Biochemist: The target is a DUF3795 domain-containing protein from an unclassified Candidatus Bathyarchaeota archaeon, possibly just one domain: MLAVCGLDCSSCRAYIATKENDYSKMAETAKLWSRLEEEFKPEDIPCDGCHTERLHTFCRRCPVRLCAKARSVIYCGDCSEYACGKLESHWKWLSPGQGKIAKANLEEYRKK

The starting binder is a nanobody: EVQLVESGGGLVQAGGSLRLSCVASGIKLSLYGLAWYRQPPGNERDWVATIGFDGIVYADSVKGRFTVSRDNAKNTLYLQMNSLEPEDTATYYCWDYFNDIWGQGTLVTVSS

Modelled complex:
């Protein structure tokens, strides 16, 4: 499942824990994501994917997802402003591997 | 009123150092996606550094010379600039990606 920003939701820790209904994985994910004086609990983790209503804490606040929703665009690859500064900054704040993967997925999506 | 205000810019000799500050008011700085950009005279705005999920990412041109830090109690983002070169002359901006707010900029001039 392709996210707005090009990430693959099917490989996301939060999405997997949600689909498996696995509270232990939700707790593990919450611990992993608790950084920089921000603490999360397992209740912050459930997520059914970027295009749905039940979203994990980062997805709920995602400026790229919110921008796409406001513009009625499903993927940033469909946006006339591709690849805008907002999307490029989004890829930079992700882990280096995840940002590269997300960008590659949208570049491939745009070839169709 | 929500705003970001940069300060600490000025004239400095090549090889010198400056520390820029970006203070937020009316809103708490995000933990991730805080960034520094710069705009050299007559040129486009260039990315400098970003606080990412797995650490701080720097542009190659500043790596090893510039250091980003933050003080959450003061709601402030910093940029320590060492070994400054004339090519570092620019207006420096801070950006909070998650809040989508830019500062007004502070001018840094590096003389030969």
């Amino acid at each position: 499942m392709l996210a707005v920003c090009g990430l693959d939701c099917s490989s996301c820790r939060a999405y997997i824990a949600t689909k498996e209904n696995d509270y232990s994985k939700m707790a593990e994910t919450a611990k992993l994501w608790s950084r920089l004086e921000e603490e999360f609990k397992p209740e912050d983790i459930p997520c059914d994917g970027c295009h749905t209503e039940r979203l994990h804490t980062f997805c709920r606040r995602c400026p790229v997802r919110l921008c796409a929703k406001a513009r009625s665009v499903i993927y940033c690859g469909d946006c006339s402003e591709y690849a805008c500064g907002k999307l490029e900054s989004h890829w930079k704040w992700l882990s280096p591997g995840q940002g590269k993967i997300a960008k590659a997925n949208l570049e491939e999506y745009r070839k169709k | 009123e929500v705003q970001l205000v940069e300060s600490g810019g000025g004239l400095v000799q090549a090889g010198g150092s400056l520390r820029l500050s970006c203070v937020a008011s009316g809103i708490k700085l995000s933990l991730y996606g805080l960034a520094w950009y710069r705009q050299p005279p007559g040129n486009e705005r260039d990315w400098v550094a970003t606080i990412g999920f797995d650490g701080i990412v720097y542009a190659d041109s500043v790596k090893g010379r510039f250091t980003v830090s933050r003080d959450n109690a003061k709601n402030t983002l910093y940029l320590q600039m060492n070994s400054l070169e004339p090519e570092d002359t620019a207006t420096y901006y801070c950006w909070d990606y998650f809040n989508d707010i830019w500062g007004q900029g502070t001018l840094v001039t590096v003389s030969s």

Numbering each chain sequentially, how does it sit?

Structural biologist: All structures and outcomes here are computed predictions, not measurements. The binder's Tyr32 in CDR1, Phe53 in CDR2, and Tyr97 and Phe98 in CDR3 gather around the target's helical Trp93. Binder Leu31 lies against a target loop, while Asp54 and Asp100 form salt bridges with target Arg35 and Lys86, respectively.

Biochemist: Is the binder with Gly52→Ser and Phe53→Tyr, in CDR2, an improvement?

Structural biologist: No, it's a predicted step backward. Ser52 packs against target Trp93, which glycine only grazes. Tyr53 hydrogen-bonds to target Trp33 but gives up Arg35 and Phe58, and the binder's Asp54 salt bridge disappears. The new bond apparently doesn't repay those losses.

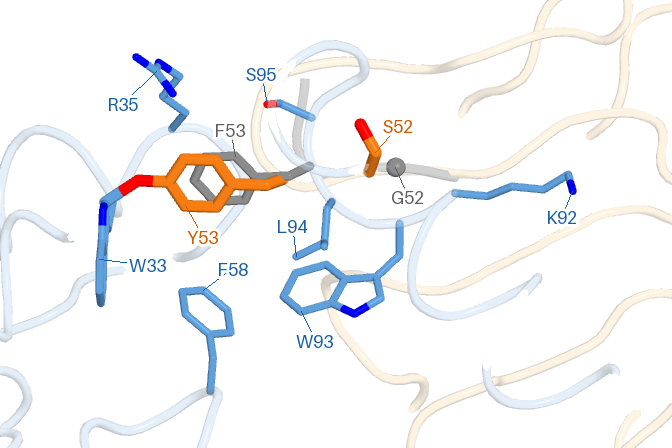
Gly52→Ser and Phe53→Tyr near target Trp33, Arg35 and Trp93, with old side chains gray, new ones orange and target residues blue. The close-ups each come from a single predicted structure, whose polar contacts are dashed; the text goes by what most predictions agree on, which may be fewer bonds.

Biochemist: What would you expect from Phe53→Met with Val57→Leu, also in CDR2?

Structural biologist: Expect much weaker binding, likely. Leu57 reaches target Pro96. Met53 keeps the backbone hydrogen bonds but stops packing on target Trp33 and Arg35. A flexible chain may fill this aromatic site less well than a ring.

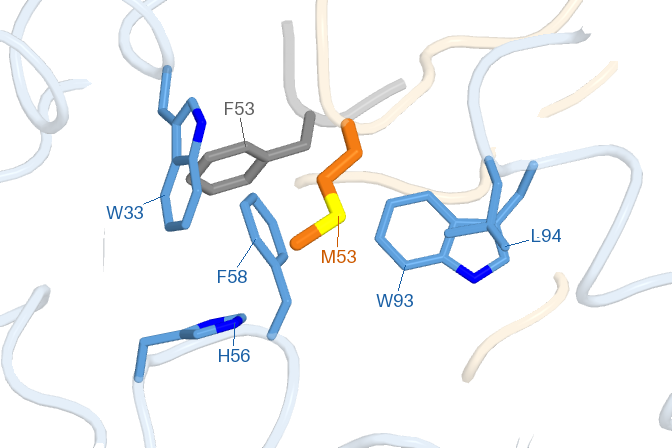
Phe53→Met near target Trp33, Phe58 and Trp93, with the old binder overlaid on the new pose.

Biochemist: How would you categorise Tyr32→Leu with Phe53→Lys?

Structural biologist: Affinity-reducing, by prediction. Tyr32 rests on target Leu36, Phe58 and Trp93, whereas Leu32 finds no steady partner. Lys53 loses the backbone hydrogen bonds, the pose shifts and both salt bridges go. Removing two rings probably undermines the hydrophobic core.

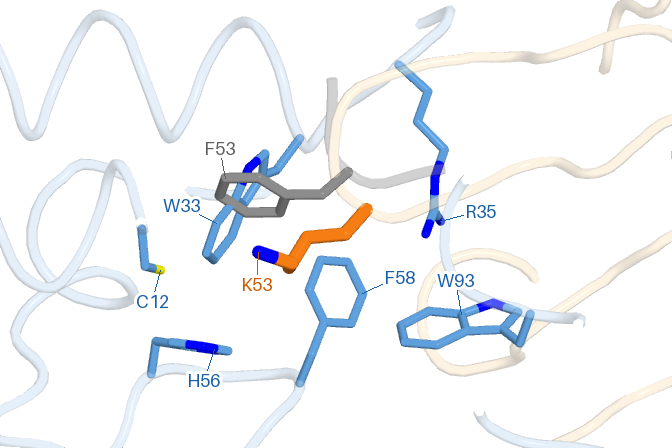
Phe53→Lys near target Trp33, Arg35 and Trp93, with the old binder overlaid on the new pose.

Biochemist: Characterise the outcome of Ile51→Val in CDR2 with Asp100→Phe.

Structural biologist: Impaired binding is predicted. Position 51 only skims the target either way. Phe100 packs against target Pro63 and Lys86 but cannot form the salt bridge, and the binder's framework Tyr37 loses its hydrogen bond to target Ser89. That lysine may prefer an acidic partner.

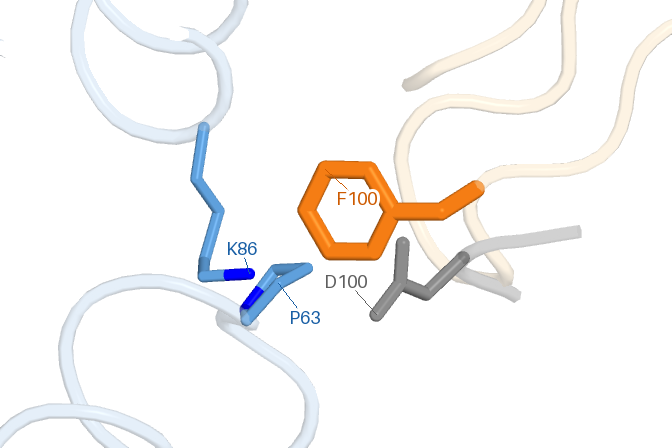
Asp100→Phe beside target Pro63 and Lys86.

Biochemist: Would Val57→Ile with Tyr97→Phe hurt the binder's grip?

Structural biologist: Yes, it's predicted to weaken badly, with no reliable pose. In the baseline, Val57 is peripheral, while Tyr97 lies against target Pro63, Val64, Lys86, Ser89, His90 and Trp93 and hydrogen-bonds to His90. I suspect the missing hydroxyl, though neither mutation is isolated.

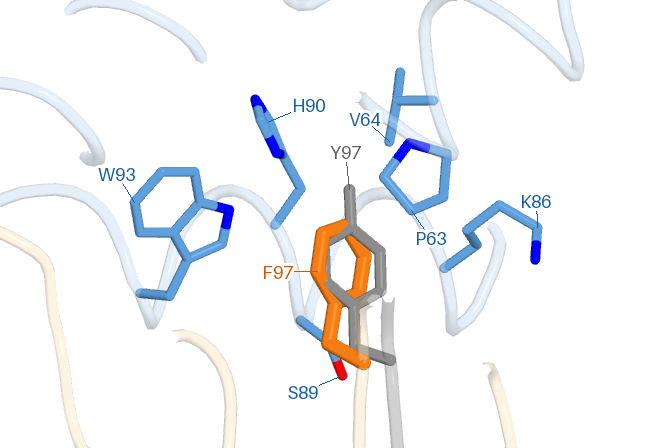
Tyr97→Phe among target Pro63, His90 and Trp93.

Biochemist: Is Asp54→Asn with Tyr97→Arg expected to increase affinity?

Structural biologist: No, a large decrease is expected, and the binder cannot be placed with confidence. Asparagine removes the charge that pairs with target Arg35. Arginine replaces a well-packed ring with a positive charge near target Lys86, plausibly a poor fit.

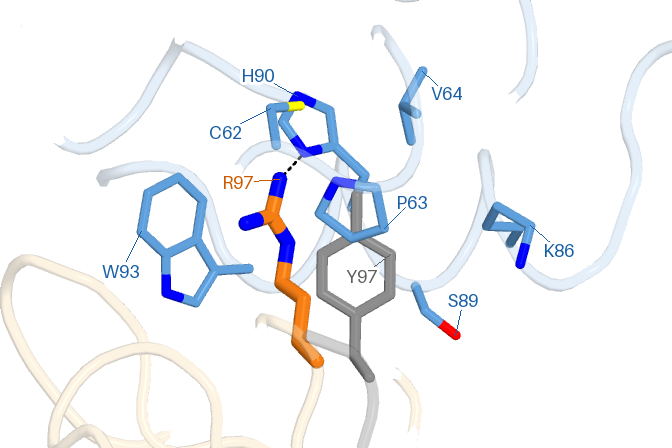
Tyr97→Arg near target Lys86, His90 and Trp93.

Biochemist: Does Tyr97→Ile with Phe98→Met improve on the baseline?

Structural biologist: No, it's a big predicted step backward, without a convincing pose. Phe98 normally packs on target Arg61, Pro63 and Trp93. Both replacements are hydrophobic, so ring shape or the tyrosine's hydrogen bond seems to matter too.

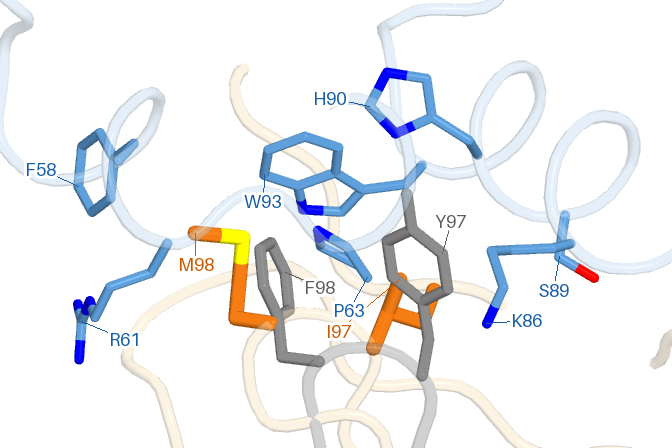
Tyr97→Ile and Phe98→Met near target Arg61, Pro63 and Trp93.

Biochemist: What would you expect from Tyr97→Ser with Phe98→Arg?

Structural biologist: Expect far weaker binding, probably, and again the placement is uncertain. Serine is likely too short to stand in for tyrosine, and arginine brings a like charge toward target Arg61.

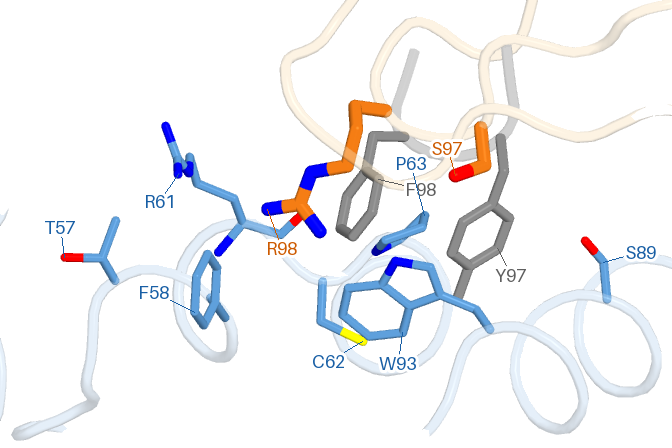
Tyr97→Ser and Phe98→Arg near target Arg61, Pro63 and Trp93.

Biochemist: Which category fits Leu31→Phe with Asp54→Ser?

Structural biologist: Predicted affinity-reducing. Phe31 keeps target Leu36 but loses Glu38. Ser54 still touches target Ser95 but forms no salt bridge, and binder Phe53 comes off Arg35. A looser hold on this target loop may be responsible.

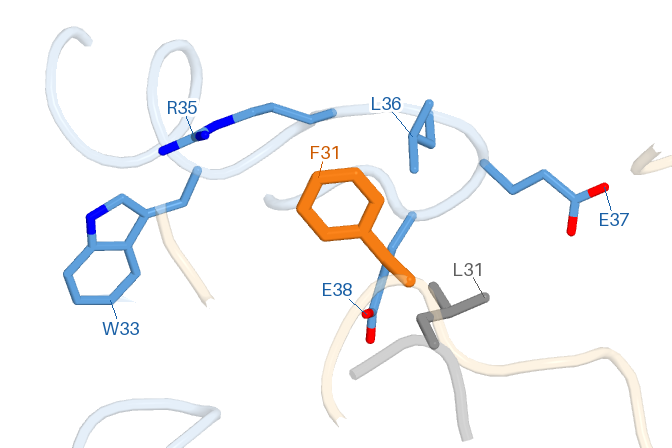
Leu31→Phe beside target Leu36 and Glu38.

Biochemist: How do you characterise Leu31→Lys with Gly52→Ser?

Structural biologist: Severely impaired binding is predicted, with no dependable pose. Lysine might seem to suit target Glu38, but it replaces the hydrophobic partner of Leu36. Ser52 also features in round one's setback, so either mutation could be responsible.

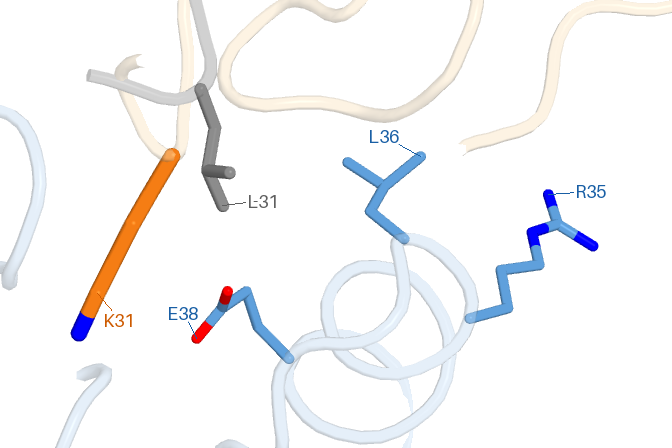
Leu31→Lys near target Arg35, Leu36 and Glu38.

Biochemist: Would Phe53→Tyr with Gly55→Ser, in CDR2, hurt the grip?

Structural biologist: Yes, a large weakening is predicted. This time Tyr53 keeps phenylalanine's contacts except target Trp33. Ser55 brushes target Pro96, where glycine has no steady contact. Such small changes don't explain so large a drop.

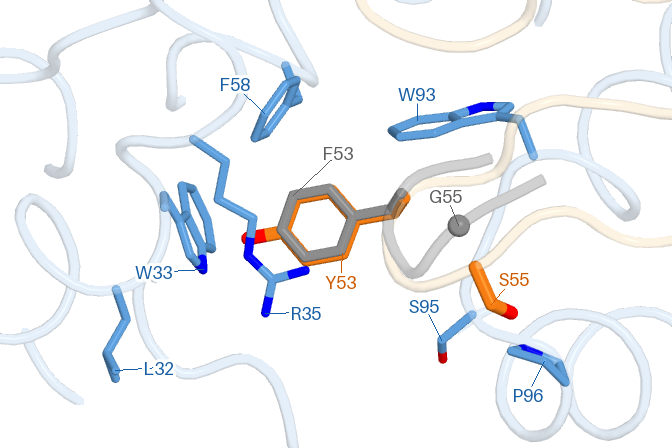
Phe53→Tyr and Gly55→Ser near target Trp33, Trp93 and Pro96.

Biochemist: Should Ile51→Phe with Asp54→Glu increase affinity?

Structural biologist: No, a decrease is expected. Phe51 gains packing on target Leu36, but Glu54, despite keeping the charge, loses the bridge to Arg35. The binder's framework Asn72 also loses its hydrogen bond to target Glu37. The bulkier pair may unsettle the fit against that loop.

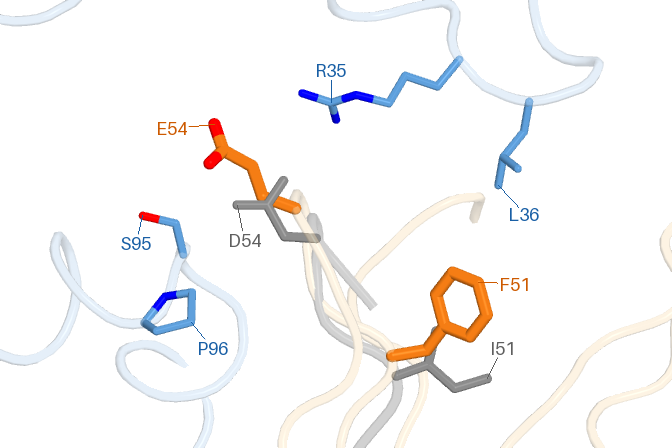
Ile51→Phe and Asp54→Glu near target Arg35, Leu36 and Ser95.

Biochemist: Is Tyr97→Lys with Asp100→Arg an improvement?

Structural biologist: No, it's a major predicted step backward, and no trustworthy pose emerges. The ring and the acid that both meet target Lys86 become positive charges, which probably repel it. The starting design remains the baseline.

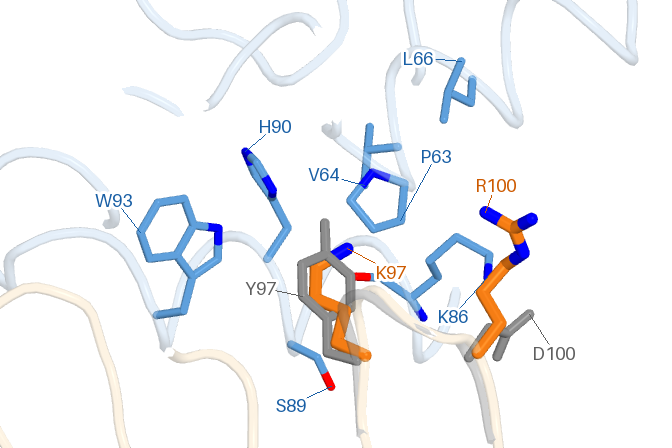
Tyr97→Lys and Asp100→Arg near target Lys86 and His90, with the variant overlaid on the earlier design's pose.

Biochemist: What would you expect from Asp54→Val with Asp100→Glu?

Structural biologist: Expect stronger binding, probably. Val54 gives up the bridge to target Arg35 but still packs on Ser95, so that bridge looks dispensable. The longer Glu100 keeps its bridge to target Lys86 and also reaches Pro63, while binder Trp95 gains a hydrogen bond to target Ser89. Credit can't be divided, and both mutations enter the baseline.

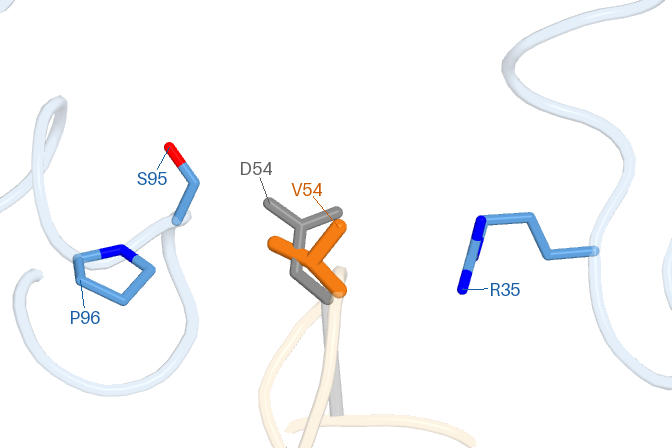
Asp54→Val near target Arg35, Ser95 and Pro96.

Biochemist: On that baseline, categorise Trp95→Ser with Glu100→Tyr, both in CDR3.

Structural biologist: Strongly affinity-reducing in the prediction, with no credible pose. The mutations remove the large ring against target Ser89 and the acid paired with Lys86. As in round four, an aromatic at binder position 100 seems a poor substitute for the charge.

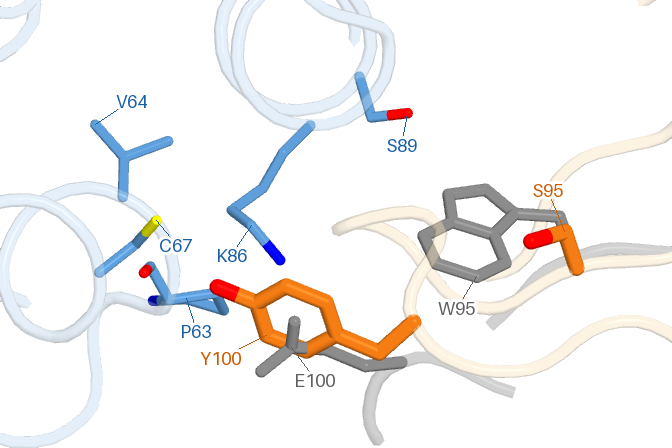
Trp95→Ser and Glu100→Tyr near target Pro63, Lys86 and Ser89, with the variant overlaid on the earlier design's pose.

Biochemist: Characterise the outcome of Tyr32→Trp with Trp95→His.

Structural biologist: Improved binding is predicted, and both mutations are kept. Trp32 retains target Leu36, Phe58 and Trp93 and adds Arg35, which binder Phe53 stops packing against. His95 loses the hydrogen bond and merely grazes target Ser89, and binder Tyr97 relinquishes Val64 and Lys86. The broader ring at 32 may outweigh those losses, though it isn't tested alone.

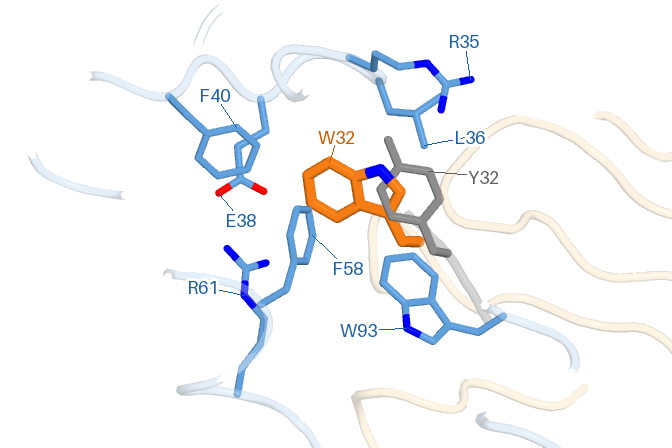
Tyr32→Trp among target Arg35, Leu36, Phe58 and Trp93.

Biochemist: Which design is best overall?

Structural biologist: That one, carrying Tyr32→Trp, Asp54→Val, Trp95→His and Asp100→Glu. It is predicted to bind far better than the start, with a confidently modelled interface: EVQLVESGGGLVQAGGSLRLSCVASGIKLSLWGLAWYRQPPGNERDWVATIGFVGIVYADSVKGRFTVSRDNAKNTLYLQMNSLEPEDTATYYCHDYFNEIWGQGTLVTVSS

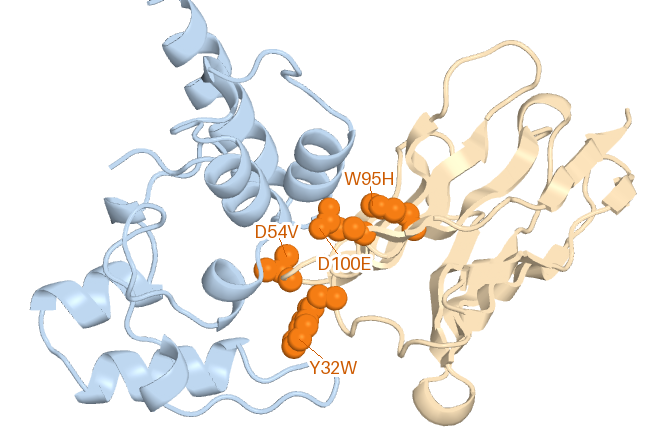
The whole final complex, with the target pale blue, the binder pale orange and side chains that differ from the start as orange spheres.

Biochemist: So what does this target want from a binder?

Structural biologist: The predictions favor aromatic rings around target Trp93: tryptophan at binder position 32, phenylalanine at 53 and 98, and tyrosine at 97, hydrogen-bonding to target His90. They also favor leucine at 31 against target Leu36, and an acid at 100 facing target Lys86, with glutamate in the best design. Valine at 54 and histidine at 95 are accommodated.

They argue against replacing Phe53 or Tyr97, even conservatively, putting positive charges at the contacting CDR3 positions, or changing Gly52 or Gly55 to serine. Every mutation comes paired with another, so each single-position preference remains an inference.